Biochemist: This site mixes acidic and basic side chains with hydrophobic ones, so a binder must cover greasy patches without burying unpartnered charges. The target is a halobacterial output domain-containing protein from Haloferacales, possibly one domain of it.

Its sequence: MEASWSSGESTSLAVEILRKIARLEGDDVADLPPLGRTIDVEAVEQVAQTEGTRISFRYLGYEVVVADGQVAINDR

The starting antibody Fv, numbered sequentially along each chain: VH: QVQLVQSGAEVKKPGASVKVSCKASGYTFTSGVIHWVRQAPGQRLEWMGDINPKEGNTGYNQKFKGRVTITRDTSASTAYMELSSLRSEDTAVYYCARRVGGALDSWGQGTLVTVSS VL: DIVMTQSPLSLPVTPGEPASISCRSRQSLGNDPSNTVLAWYLQKPGQSPQLLIYKASNRASGVPDRFSGSGSGTDFTLKISRVEAEDVGVYYCFQREQLPYTFGGGTKLEIK

Structural biologist: All structures and outcomes here are computed, and none is measured. That Fv is our initial reference, and each step is compared with the best design so far.

Biochemist: What about aspartate in place of heavy-chain Gly59, asparagine in place of light-chain Lys55 and isoleucine in place of light-chain Arg96?

Structural biologist: Gly59 grazes target Arg76, Lys55 forms salt bridges with target Glu25 and Asp27, and Arg96 hydrogen-bonds to the target's Gly61 backbone. The combination is predicted to be deleterious, so the reference stays. No reliable pose emerges, perhaps because two positive charges give way against an acidic target.

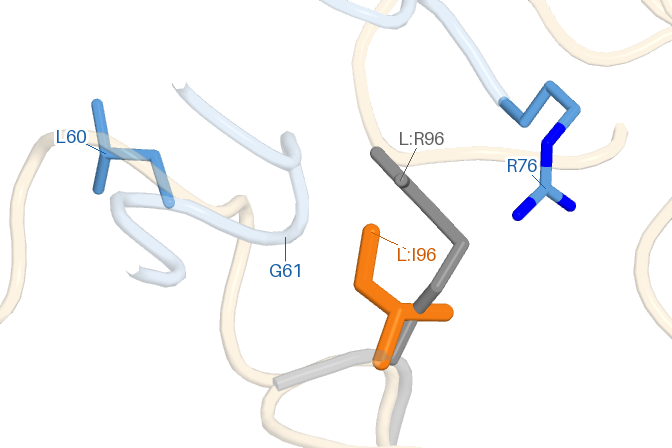
Isoleucine (orange) in place of light-chain Arg96 (gray), overlaid near target Leu60, Gly61 and Arg76 (blue). Here and below, any dashes link polar atoms that lie close in one sampled model; some don't hold up in repeat predictions, and the text doesn't count them.

Biochemist: And tryptophan in place of heavy-chain Thr58, with phenylalanine in place of heavy-chain Gly59?

Structural biologist: Both original residues only brush target Arg76. The variant is less likely to bind, by the model, and is dropped. Its placement is uncertain; two adjacent aromatics may be too bulky.

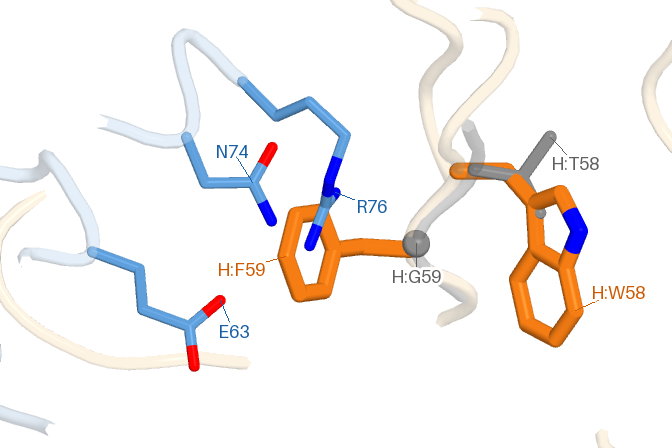
Heavy-chain Trp58 and Phe59, overlaid near target Asn74 and Arg76.

Biochemist: Histidine in place of heavy-chain Arg99, and methionine in place of light-chain Asn35?

Structural biologist: Arg99 pairs with target Asp75 and hydrogen-bonds to the Arg76 backbone. Asn35 bonds to the target's Asp31 backbone and rests against Pro33. This step is predicted to be beneficial and becomes the reference. The pose shifts: His99 hydrogen-bonds to target Glu25, and Met35 lies against target Pro33, Tyr59 and Leu60, a patch suited to a flexible hydrophobic side chain. Heavy-chain Gly32 and Val33 now make backbone hydrogen bonds with target Arg23 and Leu24, while contacts with Asp75 are lost. Neither mutation can take sole credit.

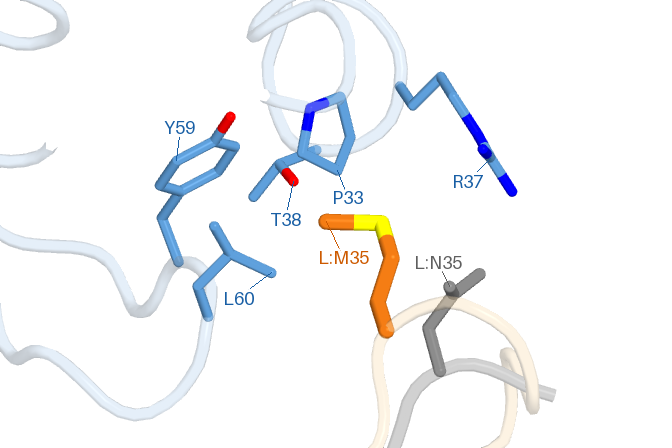
Methionine in place of light-chain Asn35 near target Pro33, Tyr59 and Leu60, with the old binder overlaid on the new pose.

Biochemist: What of lysine in place of light-chain Arg96 and glycine in place of light-chain Glu97?

Structural biologist: Arg96 now pairs with target Glu25, hydrogen-bonds to the Leu60 backbone and touches Tyr62. Glu97's backbone bonds to target Arg58. Binding becomes much less likely, by the model, and we keep the reference. There is no dependable pose. Lysine retains the charge but may not bridge partners as a guanidinium does, and glycine may loosen the loop.

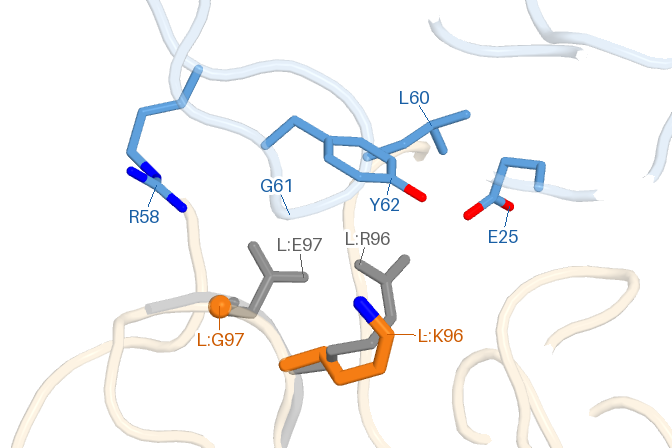
Light-chain Lys96 and Gly97, overlaid near target Glu25, Arg58 and Tyr62.

Biochemist: Valine in place of heavy-chain Gly102, with alanine in place of light-chain Lys55?

Structural biologist: Gly102's backbone hydrogen-bonds to target Glu25, while Lys55 only skims target Leu60. The pair is predicted to be strongly deleterious and is discarded. The model cannot settle the complex, possibly because branched valine crowds the backbone's approach to Glu25.

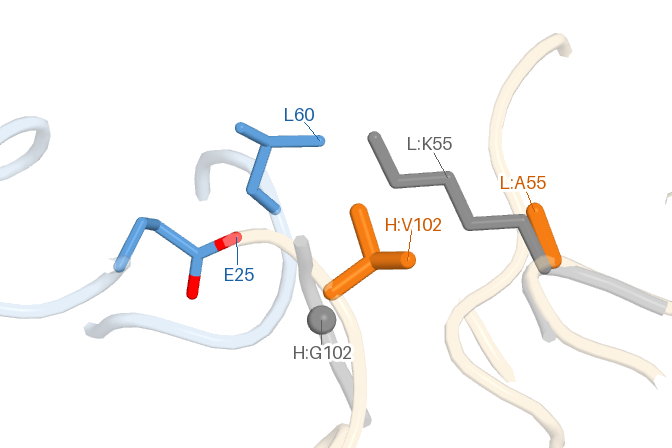
Heavy-chain Val102 and light-chain Ala55, overlaid near target Glu25 and Leu60.

Biochemist: How about arginine in place of heavy-chain Val100 and serine in place of light-chain Arg96?

Structural biologist: Val100 lightly touches target Glu25, Gly26 and Asp27, and Arg96 holds Glu25, Leu60 and Tyr62. By the model, this variant is far less likely to bind, so the reference stands. No trustworthy pose results. Serine is probably too short to reach Glu25, and an arginine elsewhere apparently does not compensate.

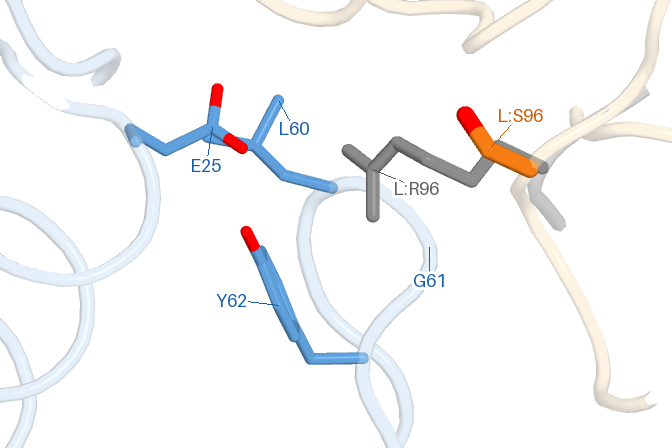
Serine in place of light-chain Arg96, overlaid near target Glu25, Leu60 and Tyr62.

Biochemist: Arginine in place of heavy-chain Asn52, and threonine in place of light-chain Arg96?

Structural biologist: Asn52 sits against target Leu24, and Arg96 has the same partners. The predicted effect is strongly deleterious, leaving the reference unchanged. The docking is unresolved. Threonine cannot form the salt bridge, and Arg52 could be repelled by target Lys20 and Arg23.

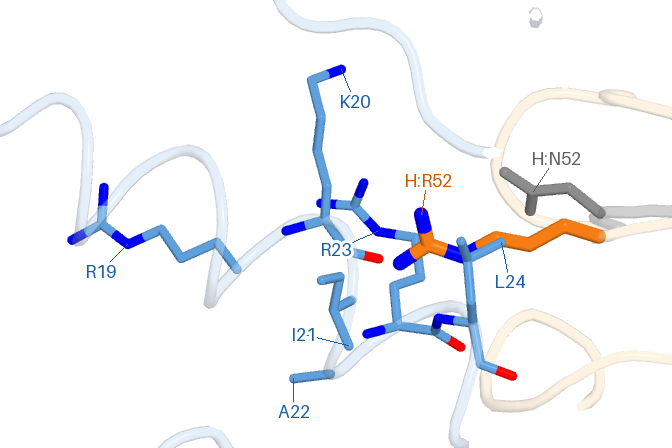
Arginine in place of heavy-chain Asn52, overlaid near target Lys20, Arg23 and Leu24.

Biochemist: Methionine in place of heavy-chain Ile34, and valine in place of heavy-chain Gly59?

Structural biologist: Ile34 has no consistent target contact, and Gly59 grazes target Arg76. This design is more likely to bind, by the model, and takes over as the reference. Val59 nestles against Arg76, Met34 stays off the interface, and light-chain Arg96 loses its contact with target Tyr62. A compact hydrophobic group may suit arginine's aliphatic stem, though Met34 could contribute indirectly.

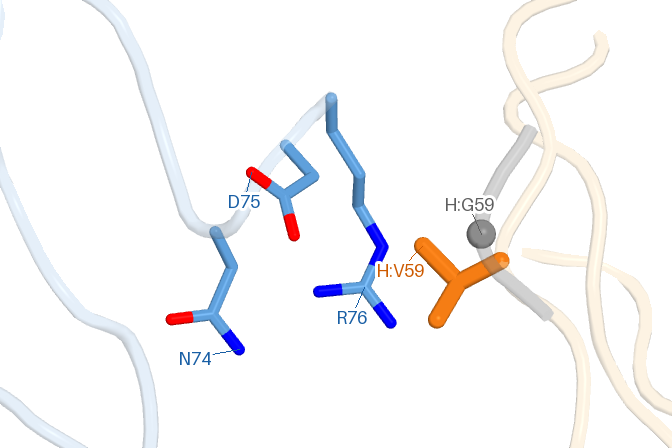
Valine in place of heavy-chain Gly59 near target Asn74 and Arg76.

Biochemist: What about arginine in place of heavy-chain Ser31 and serine in place of heavy-chain Gly101?

Structural biologist: Ser31 brushes target Arg23 and Gly26, while Gly101 uses its backbone to bond with target Glu25 and Asp27. The mutations are predicted to be beneficial, and both carry forward. Arg31 pairs with target Asp28 and hydrogen-bonds to the Asp27 backbone. Ser101 keeps the Glu25 bond and offers its hydroxyl to Asp27. Both plausibly complement this acidic loop.

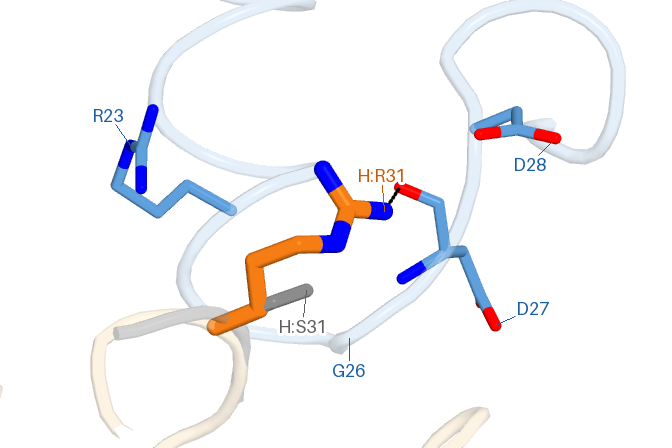
Arginine in place of heavy-chain Ser31 near target Asp27 and Asp28.

Biochemist: Suppose we restore arginine in place of heavy-chain His99 and glycine in place of heavy-chain Ser101?

Structural biologist: His99 hydrogen-bonds to target Glu25 and Tyr62, and Ser101 to Glu25 and Asp27. Reverting is predicted to be strongly deleterious, so both stay. The pose becomes unreliable. Since earlier references tolerate Gly101, arginine is the likelier cause, perhaps too long for the shifted interface.

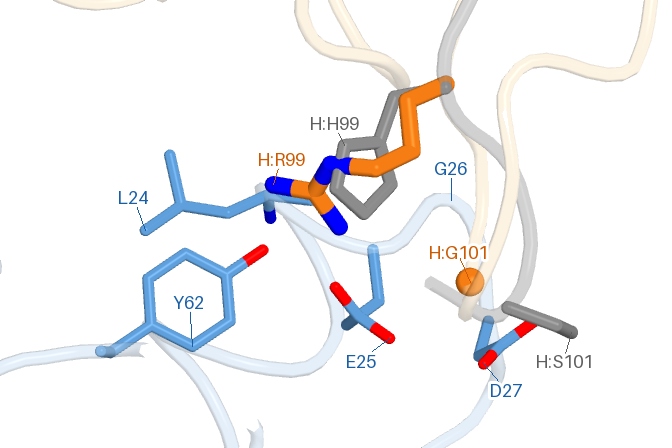
Heavy-chain Arg99 and Gly101, overlaid near target Glu25, Asp27 and Tyr62.

Biochemist: On the heavy chain, serine in place of Arg31, alanine in place of Val33 and tryptophan in place of Lys54?

Structural biologist: Arg31 engages target Asp27 and Asp28, Val33 touches target Leu24 and bonds to its backbone, and Lys54 lies against the like-charged target Arg23. The model rates binding more likely, making this the reference. Ser31 gives up the salt bridge, Ala33 keeps the Leu24 contacts, and Trp54 lies along Arg23, plausibly replacing repulsion with a cation–aromatic contact. Heavy-chain Glu55 gains a salt bridge to target Lys20, heavy-chain Asn57 a backbone hydrogen bond to Arg76, and His99 a contact with Leu24. Arg31 appears dispensable in this combination.

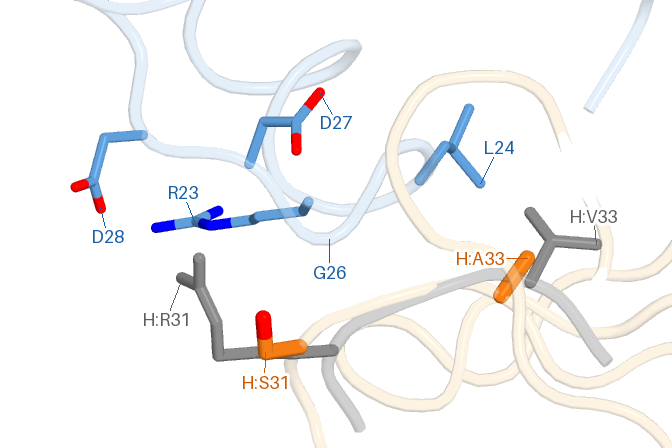
Heavy-chain Ser31 and Ala33 near target Arg23, Leu24 and Asp28.

Biochemist: Also on the heavy chain, asparagine in place of Ala33, alanine in place of Trp54 and arginine in place of His99?

Structural biologist: Ala33 and His99 both touch target Leu24, His99 bonds to Glu25, and Trp54 covers Arg23. This variant is much less likely to bind, by the model, and is set aside. No clear pose forms. Arg99 is again suspect, but losing the aromatic ring or crowding Leu24 could also matter.

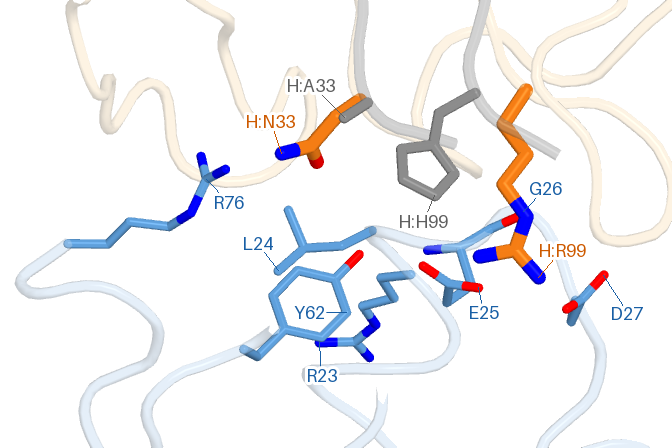
Heavy-chain Arg99 and Asn33, overlaid near target Leu24, Glu25 and Tyr62.

Biochemist: Asparagine in place of both heavy-chain Ala33 and light-chain Met35?

Structural biologist: Ala33 meets target Leu24, and Met35 spans target Pro33, Tyr59 and Leu60. The step is predicted to be strongly deleterious, and the reference holds. Asn33 keeps the Leu24 contacts, but Asn35 reaches only Leu60. Heavy-chain His99 loses target Leu24, heavy-chain Asn57 its backbone bond to Arg76, and light-chain Leu99 its contact with Asn74. Polar amides probably serve these hydrophobic spots poorly.

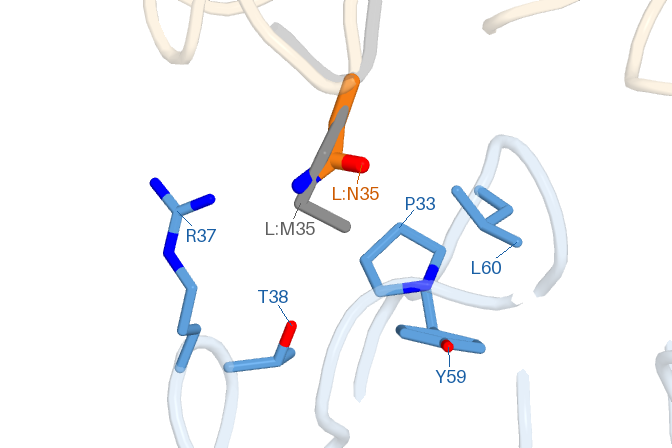
Asparagine in place of light-chain Met35 near target Pro33, Tyr59 and Leu60.

Biochemist: Glutamate in place of heavy-chain Trp54, and isoleucine in place of light-chain Arg96?

Structural biologist: Trp54 rests on target Arg23, and Arg96 engages target Glu25, Leu60 and Tyr62. By the model, binding is far less likely, so neither is kept. Glu54 does form a salt bridge with Arg23, but Ile96 merely grazes Leu60 and Gly61, and heavy-chain Ala33 and His99 lose their packing against Leu24. The new ion pair seemingly cannot repay those losses.

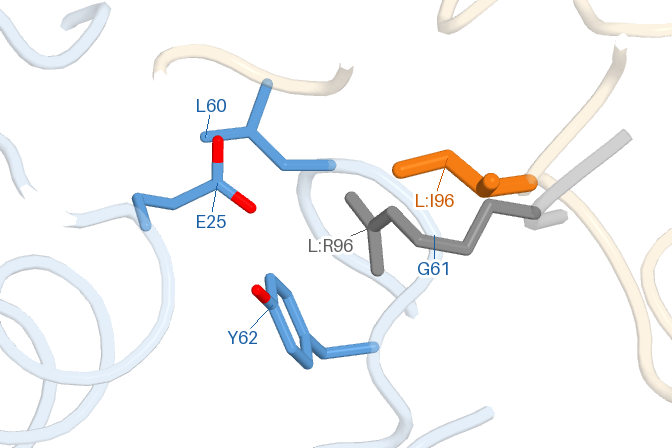
Isoleucine in place of light-chain Arg96 near target Glu25, Leu60 and Tyr62.

Biochemist: Proline in place of heavy-chain Ala33, methionine in place of heavy-chain Ile51 and serine in place of light-chain Asp32?

Structural biologist: Ala33 bonds to the target's Leu24 backbone, Ile51 skims target Arg76, and Asp32 pairs with target Arg37. These are predicted to be strongly deleterious, and the reference remains. Pro33 still touches Leu24 but, lacking an amide hydrogen, loses the backbone bond. Met51 and Ser32 make no lasting contact. Heavy-chain Gly32 and Glu55 also lose their bonds to target Arg23 and Lys20, suggesting a wider disturbance.

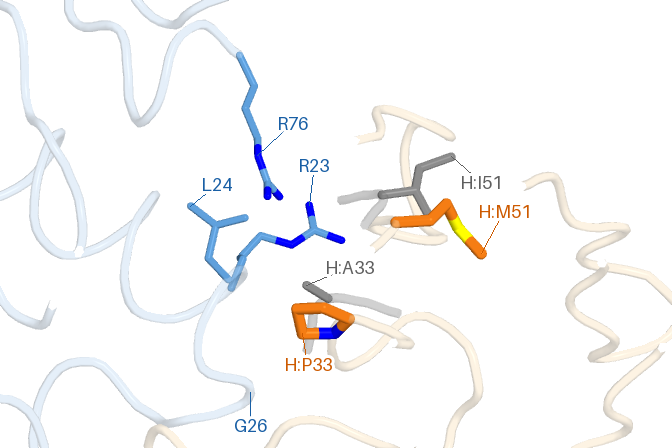
Heavy-chain Pro33 and Met51 near target Arg23, Leu24 and Arg76.

Biochemist: Arginine in place of heavy-chain Gly32, with glycine in place of heavy-chain Glu55?

Structural biologist: Gly32 bonds backbone to backbone with target Arg23, and Glu55 pairs with target Lys20. The model makes this variant much less likely to bind, and it is dropped. Its pose is undetermined. Adding a bulky cation and removing an anion probably both work against this basic helix.

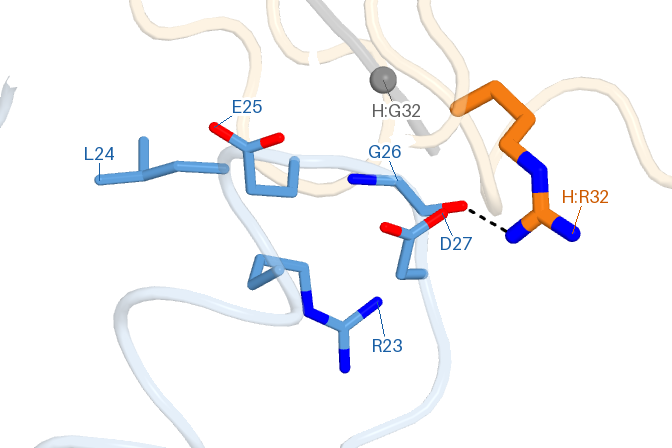
Arginine in place of heavy-chain Gly32, overlaid near target Arg23, Leu24 and Glu25.

Biochemist: Which design comes out best overall?

Structural biologist: The reference that introduces Trp54. It carries heavy-chain Ala33, Met34, Trp54, Val59, His99 and Ser101, plus light-chain Met35. By the model, it is far more likely to bind than the starting Fv, with a confidently predicted interface.

Its sequence: VH: QVQLVQSGAEVKKPGASVKVSCKASGYTFTSGAMHWVRQAPGQRLEWMGDINPWEGNTVYNQKFKGRVTITRDTSASTAYMELSSLRSEDTAVYYCARHVSGALDSWGQGTLVTVSS VL: DIVMTQSPLSLPVTPGEPASISCRSRQSLGNDPSMTVLAWYLQKPGQSPQLLIYKASNRASGVPDRFSGSGSGTDFTLKISRVEAEDVGVYYCFQREQLPYTFGGGTKLEIK

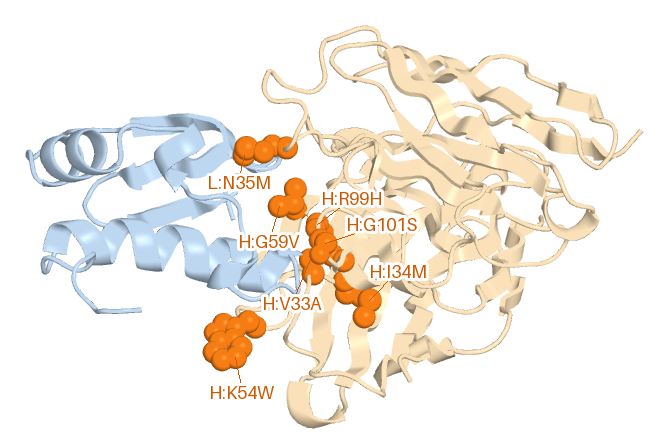
The final complex, with the target pale blue, the binder pale orange and side chains that differ from the start as orange spheres.

Biochemist: So what does this target want from a binder?

Structural biologist: The predictions favor surrounding target Glu25 with hydrogen-bond donors: heavy-chain His99, the heavy-chain loop backbone at Ser101 and Gly102, and light-chain Arg96, with Ser101 also reaching target Asp27. They favor small residues at heavy-chain 32 and 33 for backbone pairing with target Arg23 and Leu24, and an aromatic at heavy-chain 54 over Arg23. Hydrophobic side chains suit light-chain 35, against target Pro33, Tyr59 and Leu60, and heavy-chain 59, where compact valine meets Arg76. Acids at heavy-chain 50 and 55 and light-chain 32 and 97 answer target Arg76, Lys20, Arg37 and Arg58, respectively.

The mutations come in groups, so single-position lessons are inferences. Still, the predictions argue against replacing light-chain Arg96, restoring heavy-chain Arg99, putting proline or asparagine at heavy-chain 33, returning light-chain 35 to asparagine, or adding bulk at heavy-chain Gly32 and Gly102, where the backbone makes the contact.